# Nanobody substitutions against a ribonuclease P protein

The target is the ribonuclease P protein component from Chloroflexota.

Target sequence: MQRERRLRKSSDFAAARRHGRSWADPLLVLIARRNGADASRFGFAVGRRVGNAVVRNQIKRRLRALTRPVDIADGWDLLFIARQGAANSSFSELARAVSRLLKRSRVASL

Starting nanobody, numbered sequentially along the chain: QVQLQESGGGLVQAGGSLRLSCAASGNLFAFISLGWYRQAPGKEREFVAAISSGGRTLYADSVKGRFTISRDNAKNTVYLQMNSLKPEDTAVYYCASGNERYWGQGTQVTVSS

This is the structural model for those sequences.
């Protein structure tokens, strides 16, 4: 069970993948979809090809920490998908990837 | 994951002005809401002003019209311009993230009558 403002249902992940717009970075993919609700939600997907459970959980923790202080306009479902390169990235490299994706998608309150 | 450092506090006469600065570290400054809080001796910490990543501002009623919050994303800095200062504005002023998870160390503002 994820914390509040988190995508939880597999159907919501599937809906984002099916109907969302996407932007790619060498380390991450961002998918954004309007959710019809008031609150925006973050989802993080780190597939088994990225690494073992320890590596995958570390990447998820880093992404949660990076996005926690970020202003997001209301009504968005945002899904960050880790690519294989994320396993060997530094925290700073991951932060720059998040920054580039948020800027290109225009879903943050600028 | 964001570090905040306040500066610009000091002693000023009533009716005077000060500008506080909050320097932030980190790669995501442009996407973060920041705000100012203050705590006077024996009182609870209270909200003063906030600025969203998009530049929208919010002020406590007690400071509206006297204080102005602004941001400079190129310098990773948020400012609080404090005009028409009153002795009741005396407090330690803290910079904090909008989710109140990250806090600076504080800077003392003392307004003498």
């Amino acid at each position: 069970m994820q914390r509040e403002r988190r995508l939880r249902k597999s159907s919501d992940f599937a809906a984002a993948r099916r109907h969302g717009r996407s932007w790619a970075d060498p380390l991450l993919v961002l998918i954004a979809r309007r959710n019809g609700a008031d609150a925006s939600r973050f989802g993080f997907a780190v597939g088994r090809r990225v690494g073992n459970a320890v590596v995958r959980n570390q990447i998820k923790r880093r992404l949660r920490a990076l996005t926690r202080p970020v202003d997001i306009a209301d009504g968005w479902d945002l899904l960050f998908i880790a690519r294989q390169g994320a396993a060997n990235s530094s925290f700073s490299e991951l932060a720059r990837a998040v920054s580039r994706l948020l800027k290109r998608s225009r879903v943050a309150s600028l | 994951q964001v570090q905040l450092q306040e500066s610009g506090g000091g002693l000023v006469q009533a009716g005077g002005s000060l500008r506080l600065s909050c320097a932030a570290s980190g790669n995501l400054f442009a996407f973060i809401s920041l705000g100012w809080y203050r705590q006077a001796p024996g009182k609870e910490r209270e909200f003063v002003a906030a600025i969203s990543s998009g530049g929208r501002t919010l002020y406590a009623d007690s400071v509206k019209g006297r204080f102005t919050i602004s941001r400079d994303n190129a310098k990773n800095t948020v400012y609080l311009q404090m005009n028409s200062l009153k002795p009741e504005d005396t407090a330690v002023y803290y910079c904090a993230s909008g989710n109140e998870r990250y806090w600076g160390q504080g800077t003392q503002v003392t307004v003498s009558s």

Every structure here is modeled, and every verdict on binding is a prediction from those models, not a measurement.

## CDR2 and CDR1

What does S52R, in the binder's CDR2, do to the starting design?

Result: It is predicted to bind more tightly. Serine only grazes target D71, whereas the longer, positively charged arginine forms a salt bridge with it, the likely source of the gain. This becomes the working design.

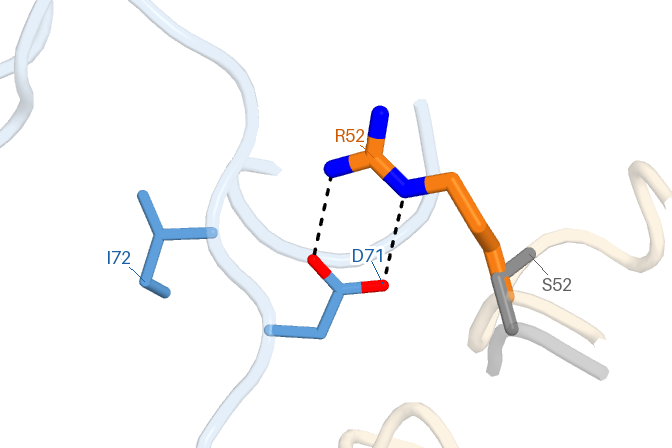
S52R beside target D71 and I72, with the old side chain gray, the new one orange and target residues blue. Here and below, any dashes link polar atoms that lie close in one sampled model; only those that persist from model to model count as bonds in the text.

How does L28A/I32L/N99D, spanning CDR1 and CDR3, fare?

Result: The variant falls far behind in the prediction and is dropped. Beforehand, binder L28 lies against target L66, V98 and S99, binder I32 rests on target P69, and binder N99 hydrogen-bonds to the target's R68 backbone. The variant has no reliable placement. Shrinking L28 plausibly costs hydrophobic contact, but no substitution is isolated.

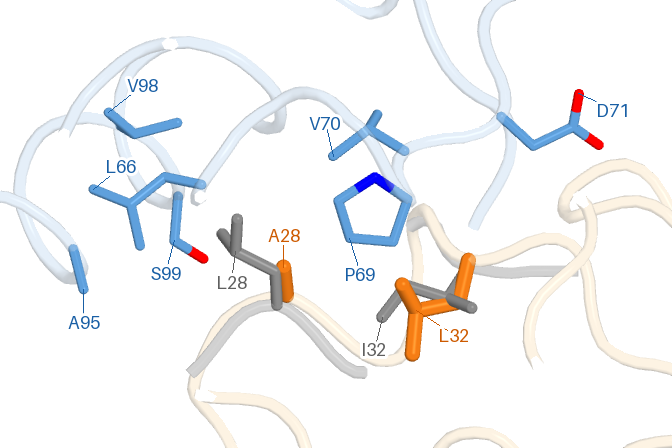
L28A and I32L with target L66, P69, V98 and S99.

What about I32P alone?

Result: Computed binding drops sharply, so I32 stays. The contact with target P69 gives way to an uncertain pose. Proline restricts the backbone and lacks an amide hydrogen, so it may distort CDR1.

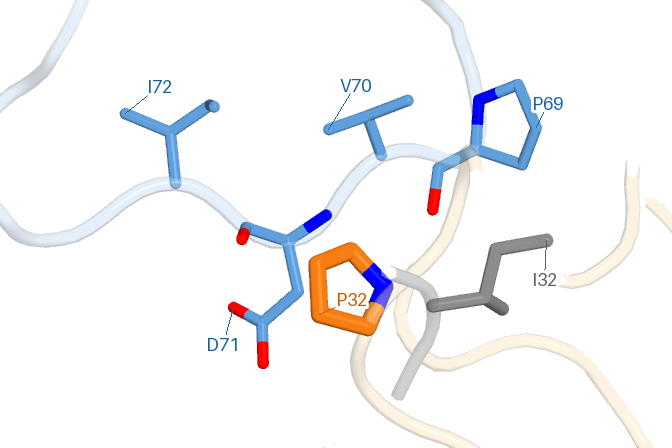
I32P, overlaid on the earlier pose, near target P69, V70 and D71.

What follows from F31K in CDR1?

Result: This is a poorer predicted binder, and F31 stays. The phenylalanine nestles among target V70, S99, L102, K103 and A108, with a backbone-to-backbone hydrogen bond to D71. The lysine variant cannot be placed with confidence. A flexible, charged chain probably suits this largely nonpolar pocket less than a ring does.

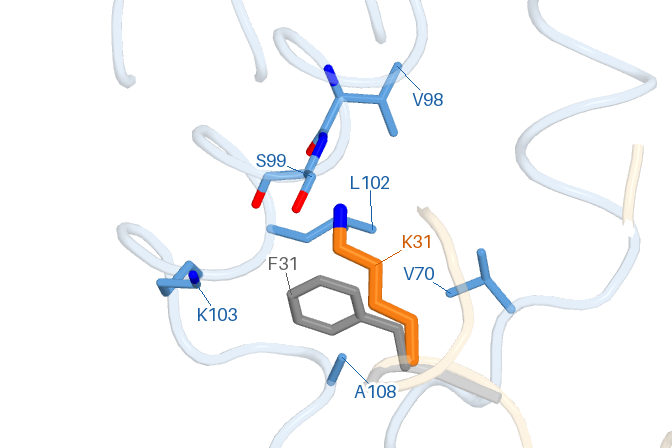
F31K, overlaid on the earlier pose, among target V70, S99, L102, K103 and A108.

How does R52S/E100G compare with the working design?

Result: The predicted effect is negative, and the pair is set aside. Binder R52 gives up its salt bridge to target D71, while E100, in CDR3, has no stable contact to lose. The new pose is uncertain, but undoing the first step is the likelier cause.

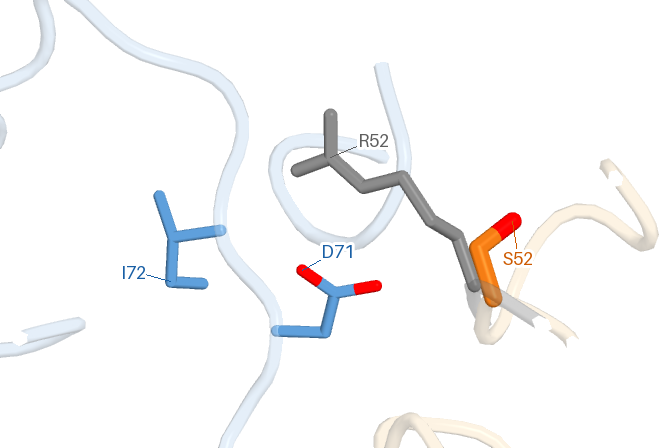
R52S beside target D71 and I72.

## Around target D71

What does S33A in CDR1 do?

Result: Computed binding goes up, and A33 joins the working design. Both serine and alanine sit against target D71, and binder S53 gains a hydrogen bond to that residue's backbone. The hydroxyl at position 33 seems dispensable, and removing it may let the loops settle closer.

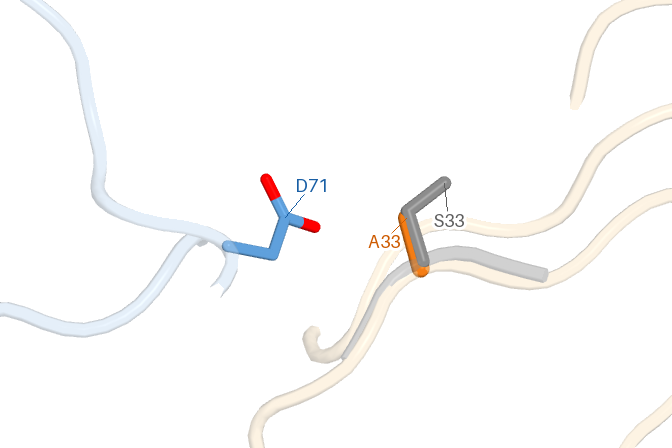
S33A next to target D71.

What happens with F31V/R52K?

Result: The variant is predicted to bind much more weakly and is not kept. Binder F31 fills its pocket beforehand, and binder R52 supplements its D71 salt bridge with hydrogen bonds to target S109 and the I72 backbone. No dependable pose emerges afterward. Valine is smaller than the ring, and lysine keeps the charge with less hydrogen-bonding capacity, so either could contribute.

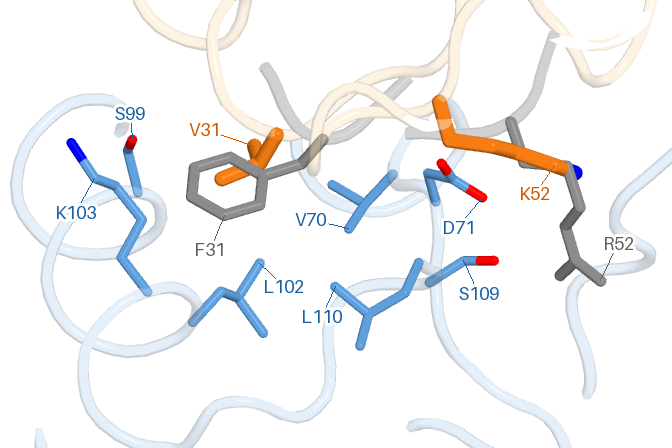
F31V and R52K with target D71, S99, L102, K103 and S109.

## Along the target's helices

Where does N27P/N99Y, in CDR1 and CDR3, leave the design?

Result: It comes out ahead in the prediction, and both substitutions carry forward. Binder P27 keeps asparagine's contact with target A95 and adds L66, a good nonpolar match for a proline ring. Binder Y99 trades the hydrogen bond to the target's R68 backbone for contact with R5. The credit cannot be divided.

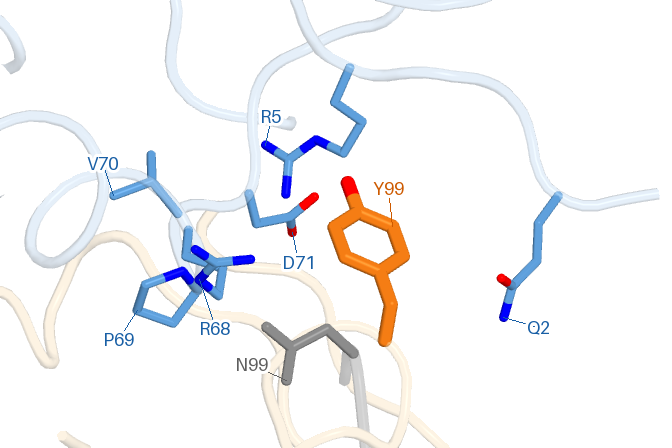
N99Y near target Q2, R5, R68 and P69.

What is the effect of L28I in CDR1?

Result: It makes a far poorer predicted binder, so L28 remains. Isoleucine still touches target L66 but meets P69 in place of V98 and S99. The side chains are equally large, which suggests shape matters: isoleucine branches nearer the backbone and may not reach as deep.

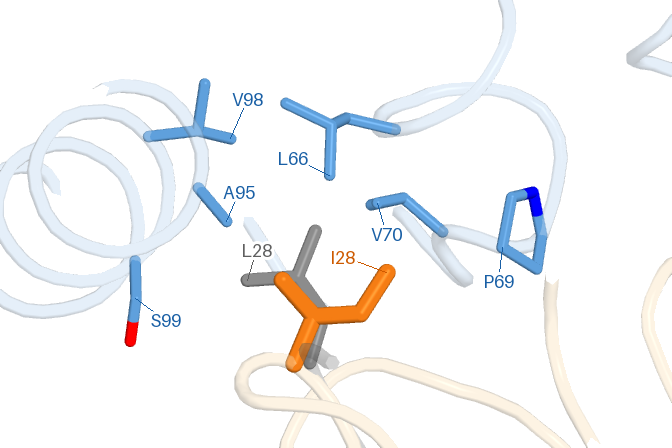
L28I among target L66, P69, V98 and S99.

## CDR2 and the target's C-terminal end

How does P27N/R52S/R56S fare?

Result: Computed binding falls steeply, and the working design stands. Binder N27 touches target A95 but not L66. Binder S52 merely brushes target D71, losing the salt bridge and the hydrogen bonds to I72 and S109. Position 56 loses its backbone hydrogen bond with target L110. New contacts elsewhere, with target V70 and Q2, evidently do not compensate.

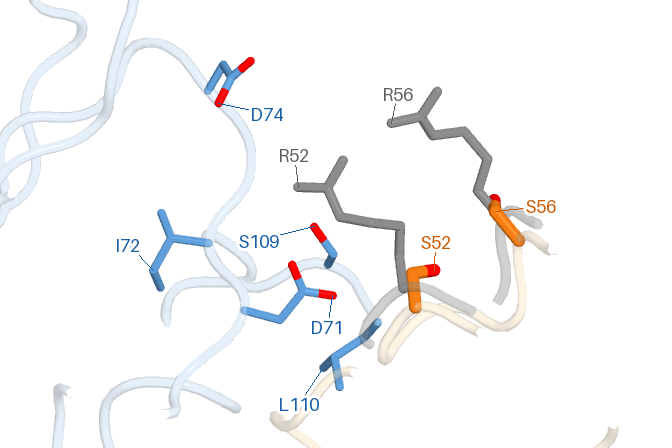
R52S and R56S with target D71, I72, S109 and L110.

And R56S by itself?

Result: It comes out behind in the prediction, so R56 stays. The backbone hydrogen bond with target L110 fades to a glancing contact. Serine could make the same bond, so arginine may help indirectly by positioning the loop.

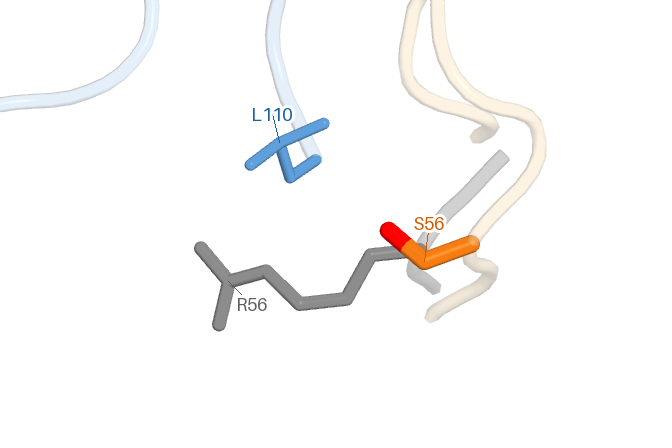
R56S beside target L110.

What does P27N/R56S/Y99N do?

Result: The variant is predicted to bind more weakly and is discarded. Position 27 loses target L66, and position 56 loses L110. Binder N99 swaps target R5 for Q2 and a hydrogen bond to the R68 backbone, while binder R52, S53 and G54 lose their hydrogen bonds to target S109. The setback is smaller than with P27N/R52S/R56S, consistent with R52 being especially valuable.

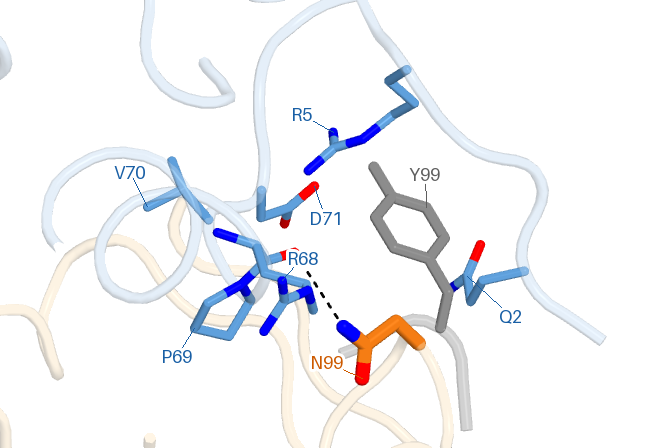
Y99N near target Q2, R5 and R68.

How does G54D/R56I, both in CDR2, compare?

Result: The predicted effect is strongly negative, and neither is kept. Binder D54 leans on target S109 and L110 but lacks glycine's backbone hydrogen bond with S109. Binder I56 has no lasting contact, and binder S53 loses its bond to the target's D71 backbone. Glycine's flexibility may be needed here, though this step does not isolate it.

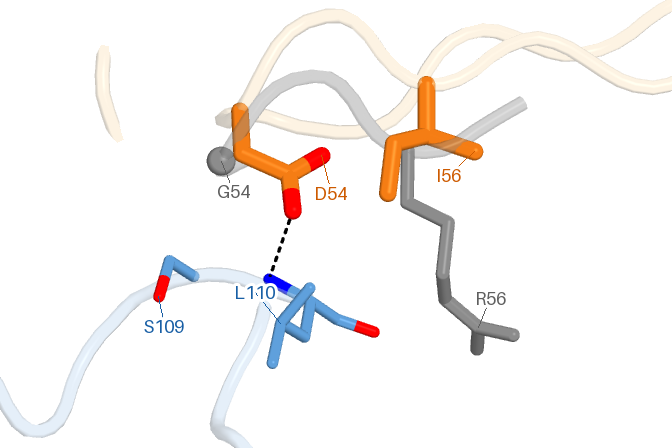
G54D and R56I with target S109 and L110.

## CDR1 and the adjoining loops

What comes of A30V/I32W/E100G?

Result: This better predicted binder becomes the working design. Binder W32 lies on target P69, as isoleucine did, and aromatic rings often stack well on proline. Positions 30 and 100 make no consistent contact before or after. Elsewhere, binder P27 gains target F91, binder F31 gains target V70, and binder Y99 hydrogen-bonds to target D71, though binder S53 loses some contact with D71. No substitution can be credited alone.

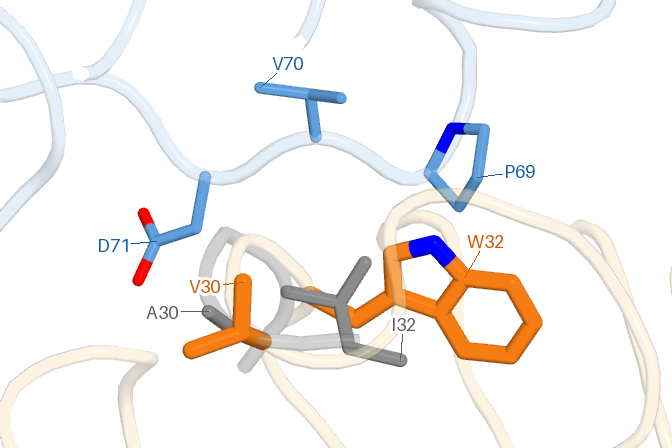
I32W and A30V near target P69, V70 and D71.

What does P27N/L34R/Y99N do?

Result: It lands far behind in the prediction and is dropped. Binder N27 loses target L66 and F91. Binder N99 exchanges target R5 and D71 for M1 and hydrogen bonds to the backbone of R68, P69 and V70. Position 34 has no steady target contact either way, but it usually faces a nanobody's core, where arginine could disturb the fold.

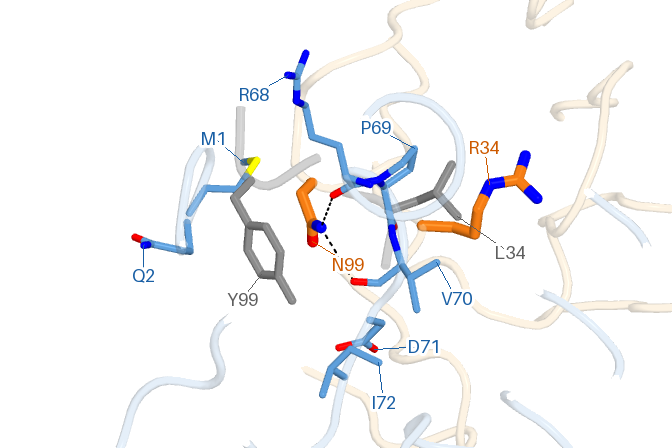
Y99N and L34R with target M1, R68, P69 and V70.

What is the effect of F31S?

Result: Computed binding goes down, and F31 is retained. Serine keeps the backbone hydrogen bond with target D71 and the contact with V70, but loses S99, L102, K103 and A108. The ring's filling of the pocket therefore appears to matter in itself.

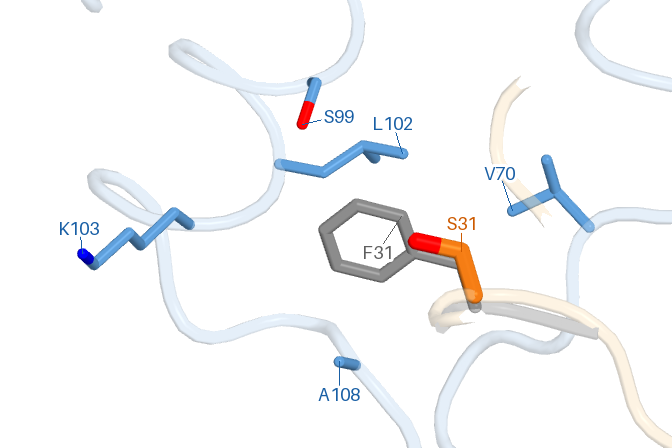
F31S among target V70, S99, L102, K103 and A108.

How does P27Y/L28I/S53R fare?

Result: The variant is predicted to bind far more weakly and is not adopted. The nanobody takes a different pose, in which binder Y27 and I28 lose the target's L66 patch. Binder R53 only skims target L110, where serine's backbone had hydrogen-bonded to D71. L28I is damaging alone in the prediction, but the added bulk at 27 and 53 may contribute.

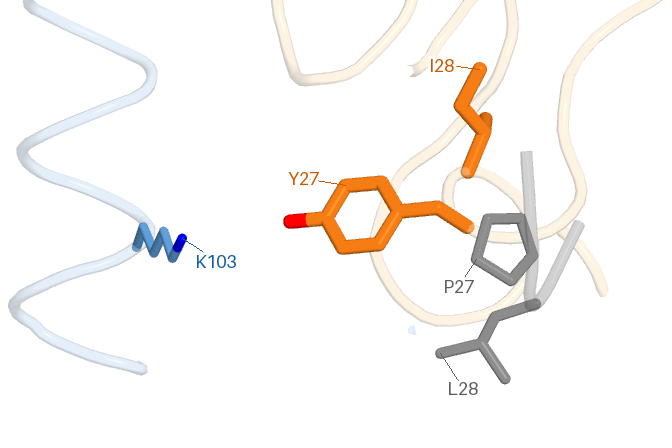
L28I and P27Y, with the old binder overlaid on the new pose, and target K103.

## What this target wants from a binder

The best design carries N27P/A30V/I32W/S33A/S52R/N99Y/E100G. It comes out far ahead of the start in the prediction, with a confidently modeled interface.

Its sequence: QVQLQESGGGLVQAGGSLRLSCAASGPLFVFWALGWYRQAPGKEREFVAAIRSGGRTLYADSVKGRFTISRDNAKNTVYLQMNSLKPEDTAVYYCASGYGRYWGQGTQVTVSS

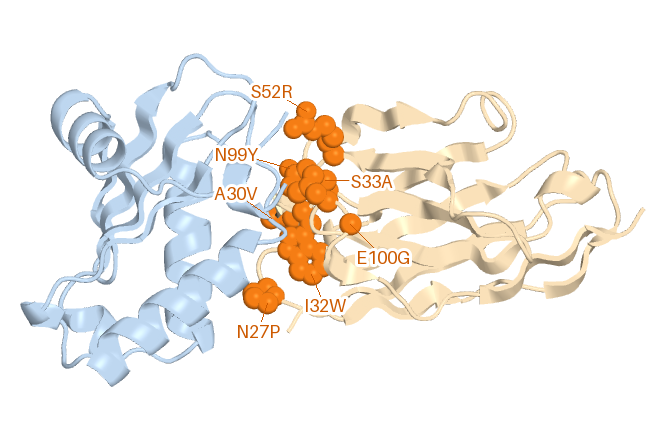
The whole final complex, with the target pale blue, the binder pale orange and side chains that differ from the start as orange spheres.

The predictions favor a nonpolar CDR1 against the target's helices. Binder L28 fits target L66, V98 and S99, and binder F31 fills the pocket by target L102 and K103. Binder P27, on target L66, F91 and A95, and binder W32, on target P69, are also favored, though each arrives with other substitutions.

Target D71 is the polar hub. The models prefer arginine at binder position 52 for the salt bridge and alanine at 33, with binder F31, S53 and Y99 supplying hydrogen bonds. They also favor keeping binder G54, whose backbone pairs with target S109, and R56, although it makes no steady contact in the final model.

The predictions argue against isoleucine at binder position 28, small or charged side chains at 31, proline at 32, and serine at 52 or 56.